The target was a reverse transcriptase RNase H-like domain-containing protein from Sesamum, or possibly one domain of it: MKSYLMKPPVLVAPIHGRHLILYVAAQESSVGILLAQKNDEGKENSVYYLSRTMTPNELKYSPIEKLCLALIFAIQKLKHYFQSHSIHLVSKANPLKYVMTKPILLDRLARWYLQLQ

The starting design was a 68-residue minibinder: SDDDLEEAILMYLASVVAKLLTGNGKVTVVFEEEEEEEEDEEEEEKIEKLFDKLLEKFIKFMKRVFGQ

Co-folded model of the target and the binder:
């Protein structure tokens, strides 16, 4: 799904009550986010698209750090979609399959969030 | 692959944060089916360390972006 970073997709109005699929991508100098939704025929239509160029400091990030940047960009820009729709992020791997995720890892995130308030 | 695992961990962390920040987000990571693999204690320990590493990086980025 990196083609939308080069050329904006044609957008289609979302079907109410159906989940959205979130894609994020980071390239060398830009990050992009795409919300999609499957229609009745199983084809994914684009619902919302946004991209931005990276700052000079961001250009120096490793590939994994650029992915973090894209994910955070999505959270910031899509807050109202997250509040009003079911959002699916599709992953090729399941980290919980290999690791018993301890409550302490999620507790660290929760503590950070409370400090922000 | 290791890259896919790192992406999956980051997507999971992002979903947790999105739920916290939005207060009522229905954000779910949907995992593609994988071949069944034998559990390995050394591999589990390796993945737990990777979780810790990526969590620290993710929190640092969040603090920078959300006005720590």
């Amino acid at each position: 799904m990196k083609s939308y970073l080069m050329k904006p997709p044609v957008l289609v109005a979302p079907i109410h009550g159906r989940h959205l699929i979130l894609y994020v991508a980071a390239q060398e100098s830009s990050v992009g986010i795409l919300l999609a939704q499957k229609n009745d025929e199983g084809k994914e239509n684009s619902v919302y698209y946004l991209s931005r160029t990276m700052t000079p400091n961001e250009l120096k990030y490793s590939p994994i750090e650029k992915l973090c940047l894209a994910l955070i960009f999505a959270i910031q820009k899509l807050k109202h979609y997250f509040q009003s729709h079911s959002i699916h992020l599709v992953s090729k791997a399941n980290p919980l399959k290999y690791v018993m995720t301890k409550p302490i890892l999620l507790d660290r995130l929760a503590r950070w969030y409370l400090q922000l308030q | 692959s290791d890259d896919d695992l790192e992406e999956a961990i980051l997507m999971y962390l992002a979903s947790v944060v999105a739920k916290l920040l939005t207060g009522n987000g229905k954000v779910t990571v949907v995992f593609e089916e994988e071949e069944e693999e034998e559990e390995d204690e050394e591999e589990e320990e390796k993945i737990e360390k990777l979780f810790d590493k990526l969590l620290e990086k993710f929190i640092k980025f969040m603090k920078r972006v959300f006005g720590q």

The site spanned the target's helical faces around Ile64–Gln83 and Leu96–Leu116, together with a strand, Ile87–Ser91. The binder laid two helices against this largely nonpolar surface and paired its own strand with the target's. All structures and binding effects described here were inferred by computation, not observed.

The first variant, p.Glu32Leu + p.Met62Ala, changed a loop residue lying against target Val90 and Lys92 and a second-helix residue touching target Ile72 and Trp112. It came out level with the starting design, which remained the baseline. Leu32 kept the backbone hydrogen bond to target Ser91, while Ala62 only grazed the target, suggesting that neither original side chain was essential.

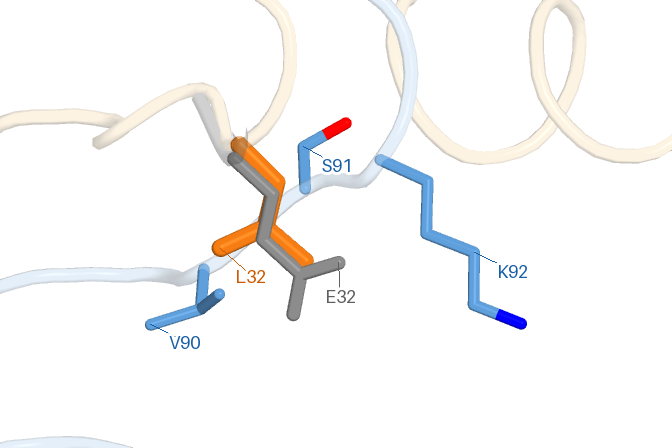
Binder p.Glu32Leu beside target Val90, Ser91 and Lys92, with the old side chain gray, the new one orange and target residues blue. In every panel, a dashed line is a polar contact in that particular model; the text goes by what most predictions agree on, which may be fewer bonds.

In the first helix, p.Val17Asn replaced a valine resting on target Ile75. The variant was predicted to bind far worse, and no reliable complex emerged. An amide probably could not recover the cost of shedding water against this hydrocarbon surface.

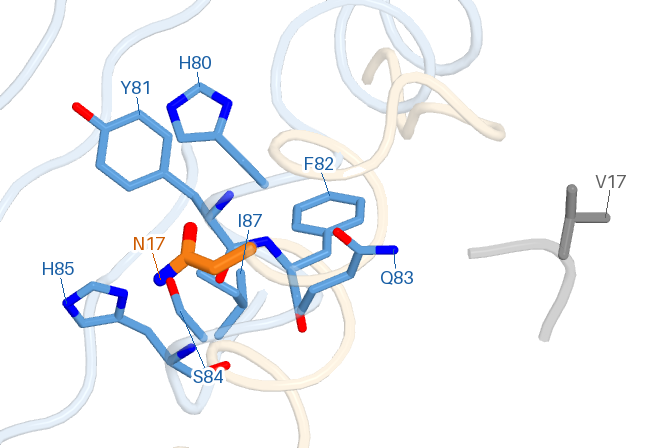
Binder p.Val17Asn, overlaid on the earlier pose, near target His80–His85 and Ile87.

Next came p.Lys26His + p.Met62Arg. Lys26 lay against target Ser86 and paired with the backbone of Ile87, while Met62 touched target Ile72 and Trp112. The calculation strongly disfavored the pair and left its placement uncertain. A charge in methionine's nonpolar surroundings may have been costly, although the histidine could also have contributed.

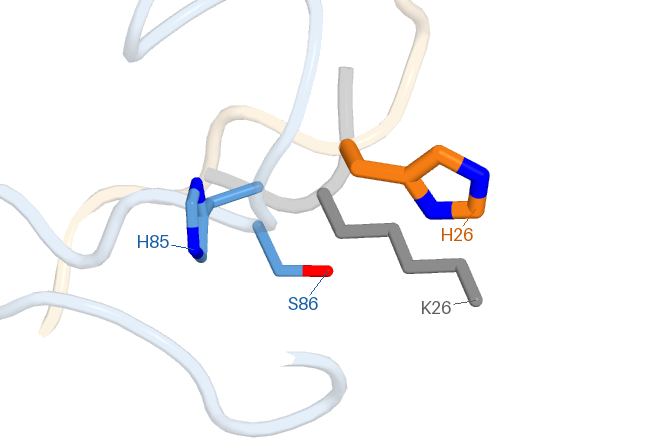
Binder p.Lys26His near target His85 and Ser86.

The variant p.Ala8Met + p.Ala18Ile enlarged two first-helix alanines, one touching target Ala93 and Pro95, the other target Phe82. It came out behind in the prediction. Met8 added target Asn94 and Ile18 added Ile75, but binder Asp4, Leu5 and Ile9 lost contacts. The extra bulk may have displaced the start of the helix.

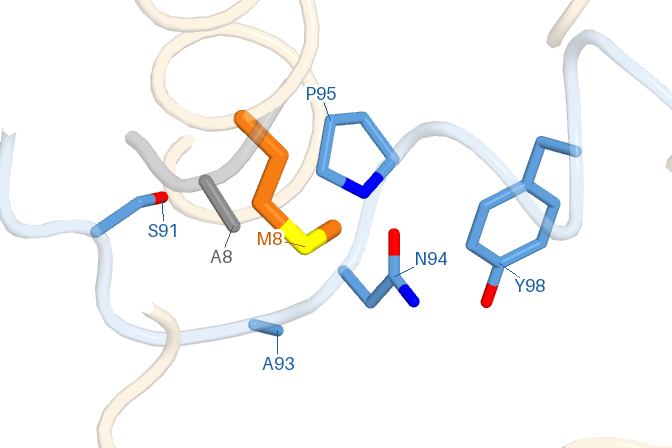
Binder p.Ala8Met among target Ser91, Ala93, Asn94, Pro95 and Tyr98.

In p.Phe31Tyr + p.Ile47Val, the original strand phenylalanine covered target Ser91 and Ala93–Pro95, and the second-helix isoleucine met target Tyr98. Predicted binding was about the same, and the baseline stood. Tyr31 retained the ring's partners and Val47 touched both Tyr98 and Val99 of the target, so these conservative changes apparently preserved the packing.

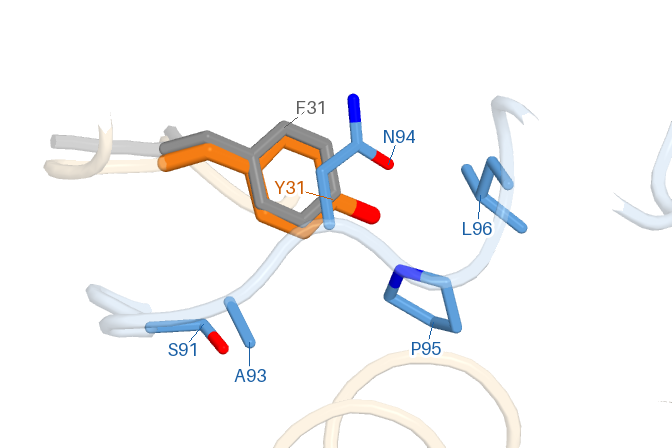
Binder p.Phe31Tyr against target Ser91 and Ala93–Leu96.

The mutation p.Glu32His replaced the glutamate beside target Val90 and Lys92. The calculation showed no real preference, and the glutamate stayed. His32 lost both packing contacts but kept the backbone bond to target Ser91, which seemed the more important interaction.

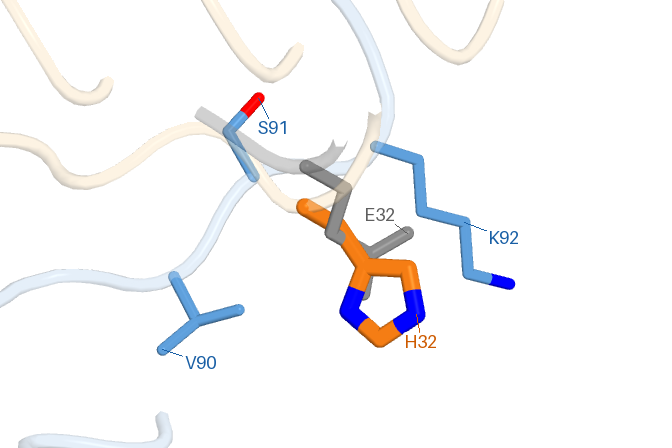
Binder p.Glu32His beside target Val90, Ser91 and Lys92.

With p.Leu13Ala, a first-helix leucine that only brushed target Leu109 was shortened. This design was predicted to bind worse. Ala13 sat against Leu109, but binder Met62 and Lys63 lost target Trp112. The leucine may have supported the arrangement of the two helices around that ring.

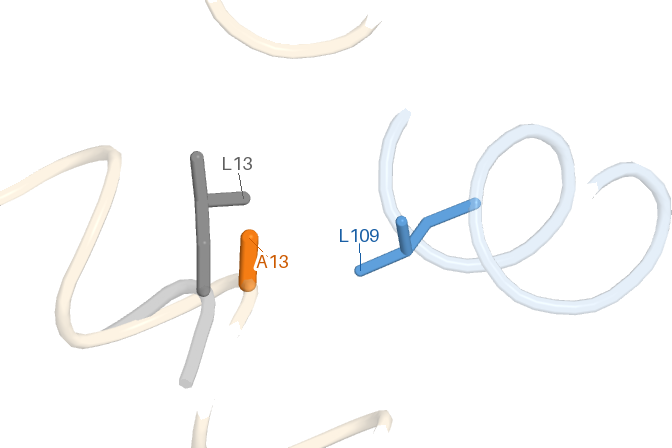
Binder p.Leu13Ala near target Leu109.

In the second helix, p.Ile59Thr altered a residue packed against target Leu109 and Trp112. The variant came out ahead in the prediction and became the baseline. Thr59 formed a hydrogen bond to Trp112, and binder Leu13 now packed on the same ring. Threonine keeps isoleucine's branched shape while adding a hydroxyl, which plausibly suited a tryptophan offering both a nonpolar face and a polar NH.

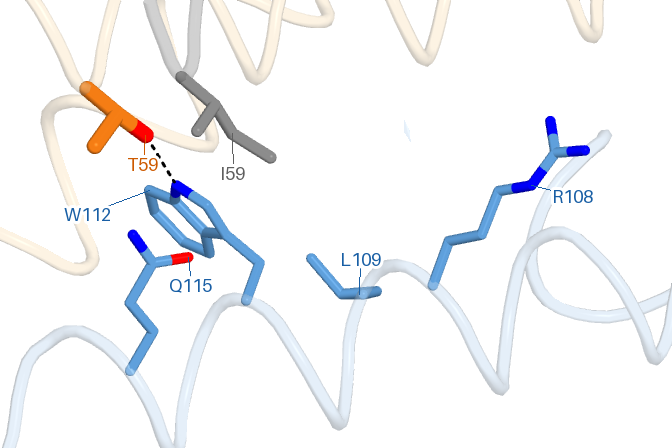
Binder p.Ile59Thr with target Arg108, Leu109, Trp112 and Gln115.

The same substitution in the first helix, p.Ile9Thr, affected a residue now only skimming target Pro95. It was heavily disfavored by the calculation. Thr9 skimmed Pro95 too, and binder Phe58 lost target Leu71. The local contacts did not explain so large an effect, though weaker packing within the binder might.

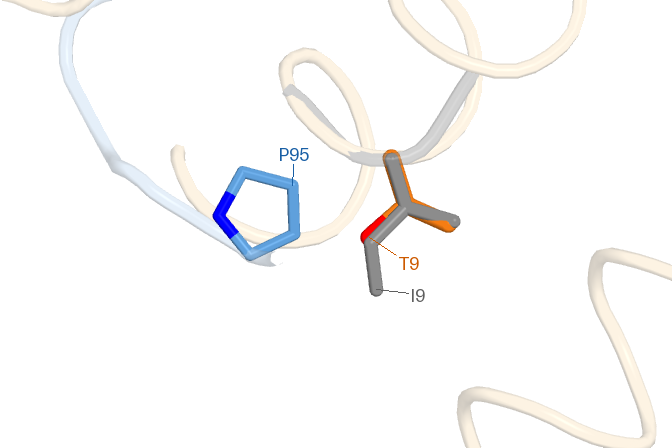
Binder p.Ile9Thr near target Pro95.

The mutation p.Ala8Gly removed the methyl group resting on target Ala93 and Pro95. The prediction was essentially unchanged, and alanine was retained. Gly8 made only glancing contacts, but binder Leu5 and Ile9 settled onto Pro95, perhaps compensating.

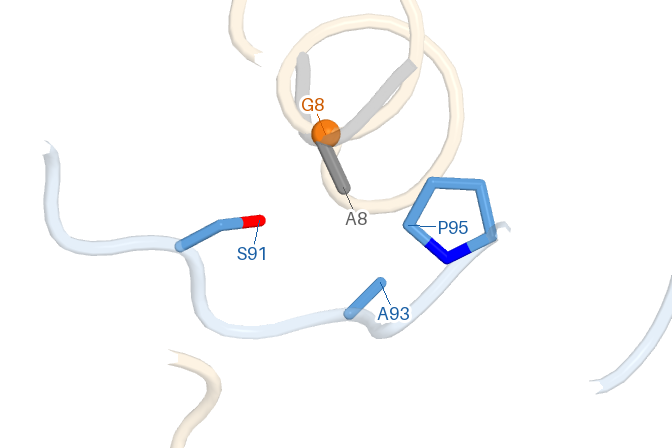
Binder p.Ala8Gly near target Ser91, Ala93 and Pro95.

In p.Val16Ala + p.Glu32Asp, the first-helix valine had contacted target Trp112 and Tyr113, and the glutamate had bonded through its backbone to target Ser91. The pair fell far behind in the prediction. Both replacements kept those partners, although binder Val29 lost target Leu89. Thinner cover of the aromatic rings was a possible cause, but the aspartate could not be excluded.

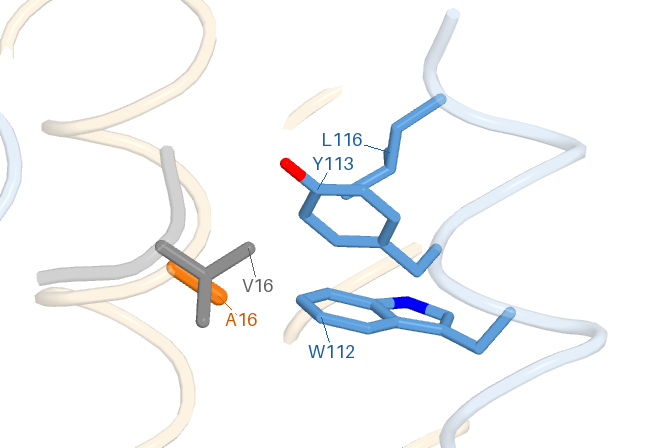
Binder p.Val16Ala facing target Trp112, Tyr113 and Leu116.

The variant p.Glu6Tyr + p.Leu10Val changed first-helix residues that touched target Ile64 and target Leu67 and Cys68, respectively. Predicted binding was far worse, with no dependable binding arrangement. Valine has less reach than leucine and suits helices less well, while tyrosine adds bulk; either could have disturbed the fit.

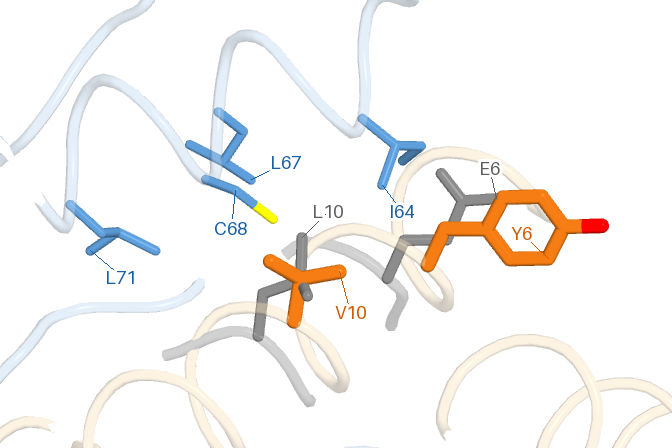
Binder p.Glu6Tyr + p.Leu10Val alongside target Ile64, Leu67, Cys68 and Leu71.

At the end of the strand, p.Phe31Leu + p.Glu32Phe replaced the ring covering target Ser91 and Ala93–Pro95 and the neighbor bonded to Ser91. The calculation disfavored this by a wide margin. Phe32 packed on target Val90 and Lys92, but Leu31 lost Ser91 and Pro95. Since tyrosine had been tolerated at 31, loss of the ring was a plausible, though unisolated, cause.

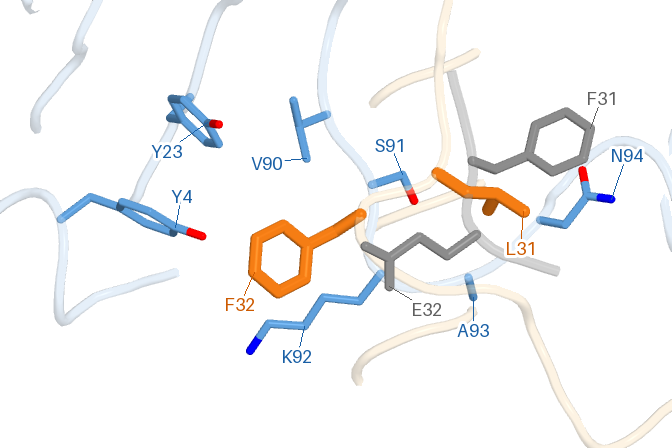
Binder p.Phe31Leu + p.Glu32Phe with target Tyr4, Tyr23 and Val90–Asn94.

The second-helix pair p.Phe51Ile + p.Leu55Tyr came next. Phe51 lay among target Val99, Leu105, Arg108 and Leu109, and Leu55 against target Arg108 and Trp112. The variant was predicted to bind much worse and could not be placed with confidence. Shrinking one side chain while enlarging the other probably spoiled the match in shape.

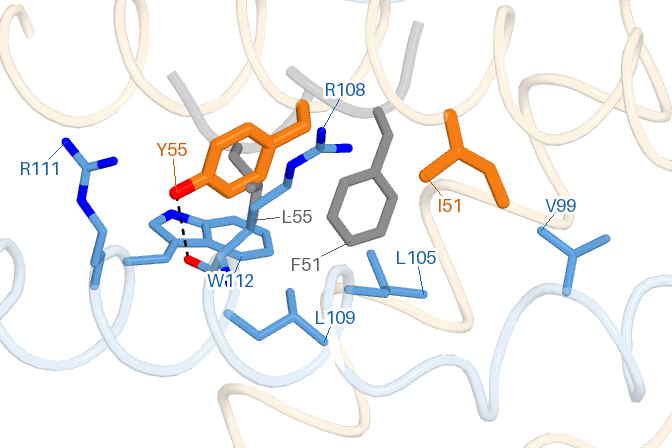
Binder p.Phe51Ile + p.Leu55Tyr among target Val99, Leu105, Arg108, Leu109, Arg111 and Trp112.

The mutation p.Phe58Tyr added a hydroxyl to a second-helix ring packed against target Cys68, Leu71 and Ile72. It came out far behind in the prediction. Of those partners, Tyr58 kept only Cys68. This nonpolar patch apparently offered the hydroxyl neither room nor a hydrogen-bond partner.

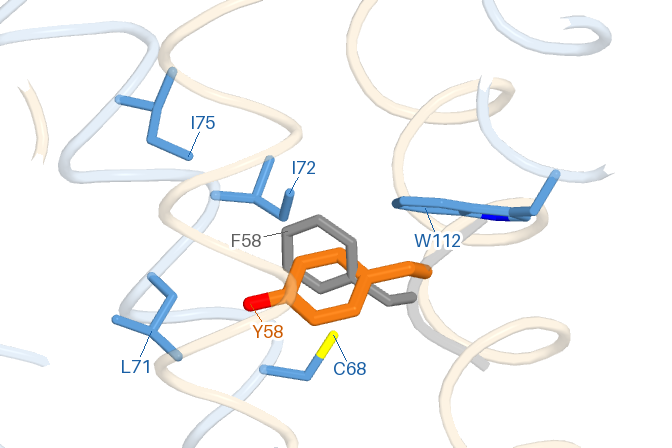
Binder p.Phe58Tyr among target Cys68, Leu71, Ile72, Ile75 and Trp112.

In p.Glu7Pro + p.Lys57Ile, the first-helix glutamate had touched target Leu67, and the second-helix lysine had formed a salt bridge with target Glu65. The calculation favored the pair, which joined Thr59 in the baseline. Pro7 kept Leu67, Ile57 lightly touched target Ile64, Glu65 and Cys68, and binder Glu34 gained a salt bridge to target Lys97. Proline may have stiffened the early helix, or isoleucine better suited its partly nonpolar surroundings; their contributions could not be separated.

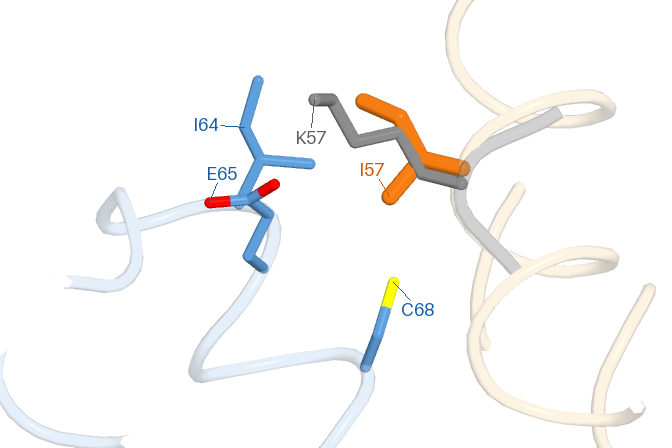
Binder p.Lys57Ile near target Ile64, Glu65 and Cys68.

With p.Leu13Met, the leucine now resting on target Trp112 became a more flexible chain. Binding was predicted to be worse. Met13 still touched the ring, but the distant salt bridge to target Lys97 disappeared. As alanine had also been disfavored, leucine's branched bulk seemed to matter here.

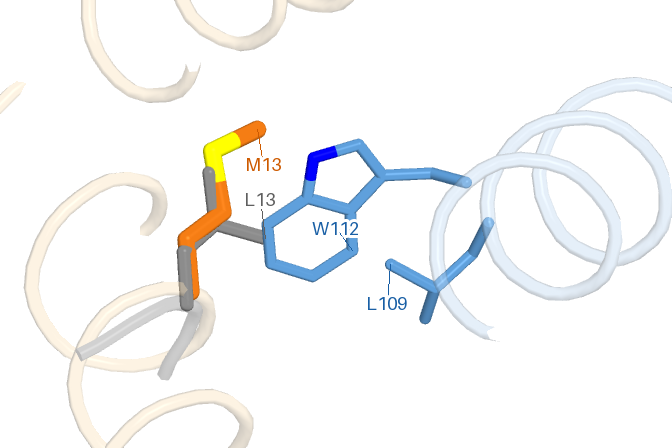
Binder p.Leu13Met beside target Leu109 and Trp112.

The mutation p.Ala8Thr put a branched, polar residue in place of the alanine on target Ala93 and Pro95. It came out behind the baseline in the prediction. Thr8 hydrogen-bonded to target Ser91 but lost Pro95, and the bridge to target Lys97 was absent. Together with the glycine and methionine variants, this suggested limited room.

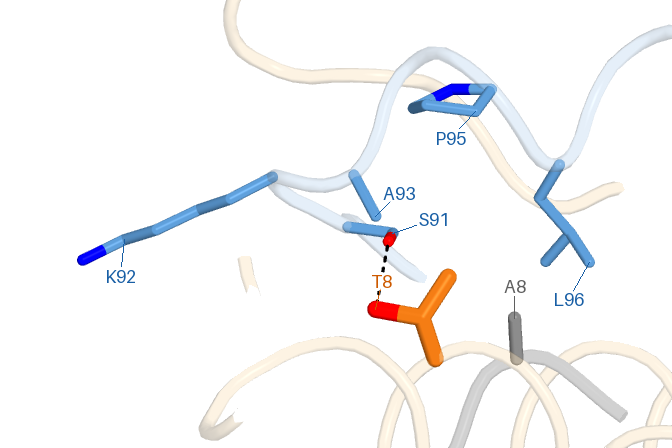
Binder p.Ala8Thr among target Ser91, Lys92, Ala93, Pro95 and Leu96.

The best design carried p.Glu7Pro + p.Lys57Ile + p.Ile59Thr, had a confidently modelled interface, and was predicted to bind far better than the start: SDDDLEPAILMYLASVVAKLLTGNGKVTVVFEEEEEEEEDEEEEEKIEKLFDKLLEIFTKFMKRVFGQ

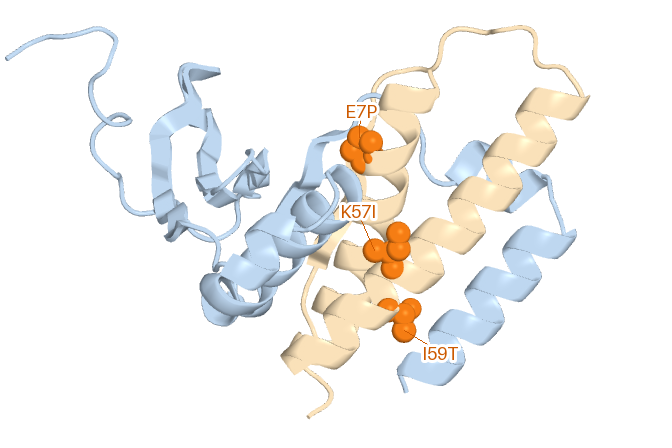
The final complex, with the target pale blue, the binder pale orange and the changed side chains as orange spheres.

The predictions favored a closely fitted nonpolar interface. Binder Val17 on target Ile75 and Phe58 on target Cys68 and Ile72 were best kept free of polar groups. Around target Trp112, they favored leucine at binder 13 and a hydrogen-bonding threonine at 59. Leucine also deserved keeping at 10 and 55, valine at 16 and aromatic rings at 31 and 51, although that evidence came from paired mutations, as did the support for Pro7 and Ile57.

Binder residues 26–32 anchored the strand through backbone bonds to target Ile87, Leu89 and Ser91, with some side-chain freedom at 32. The calculations argued against anything larger than alanine at binder 8, threonine at 9, and exchanging a well-fitted hydrophobic residue merely to gain a contact or hydrogen bond.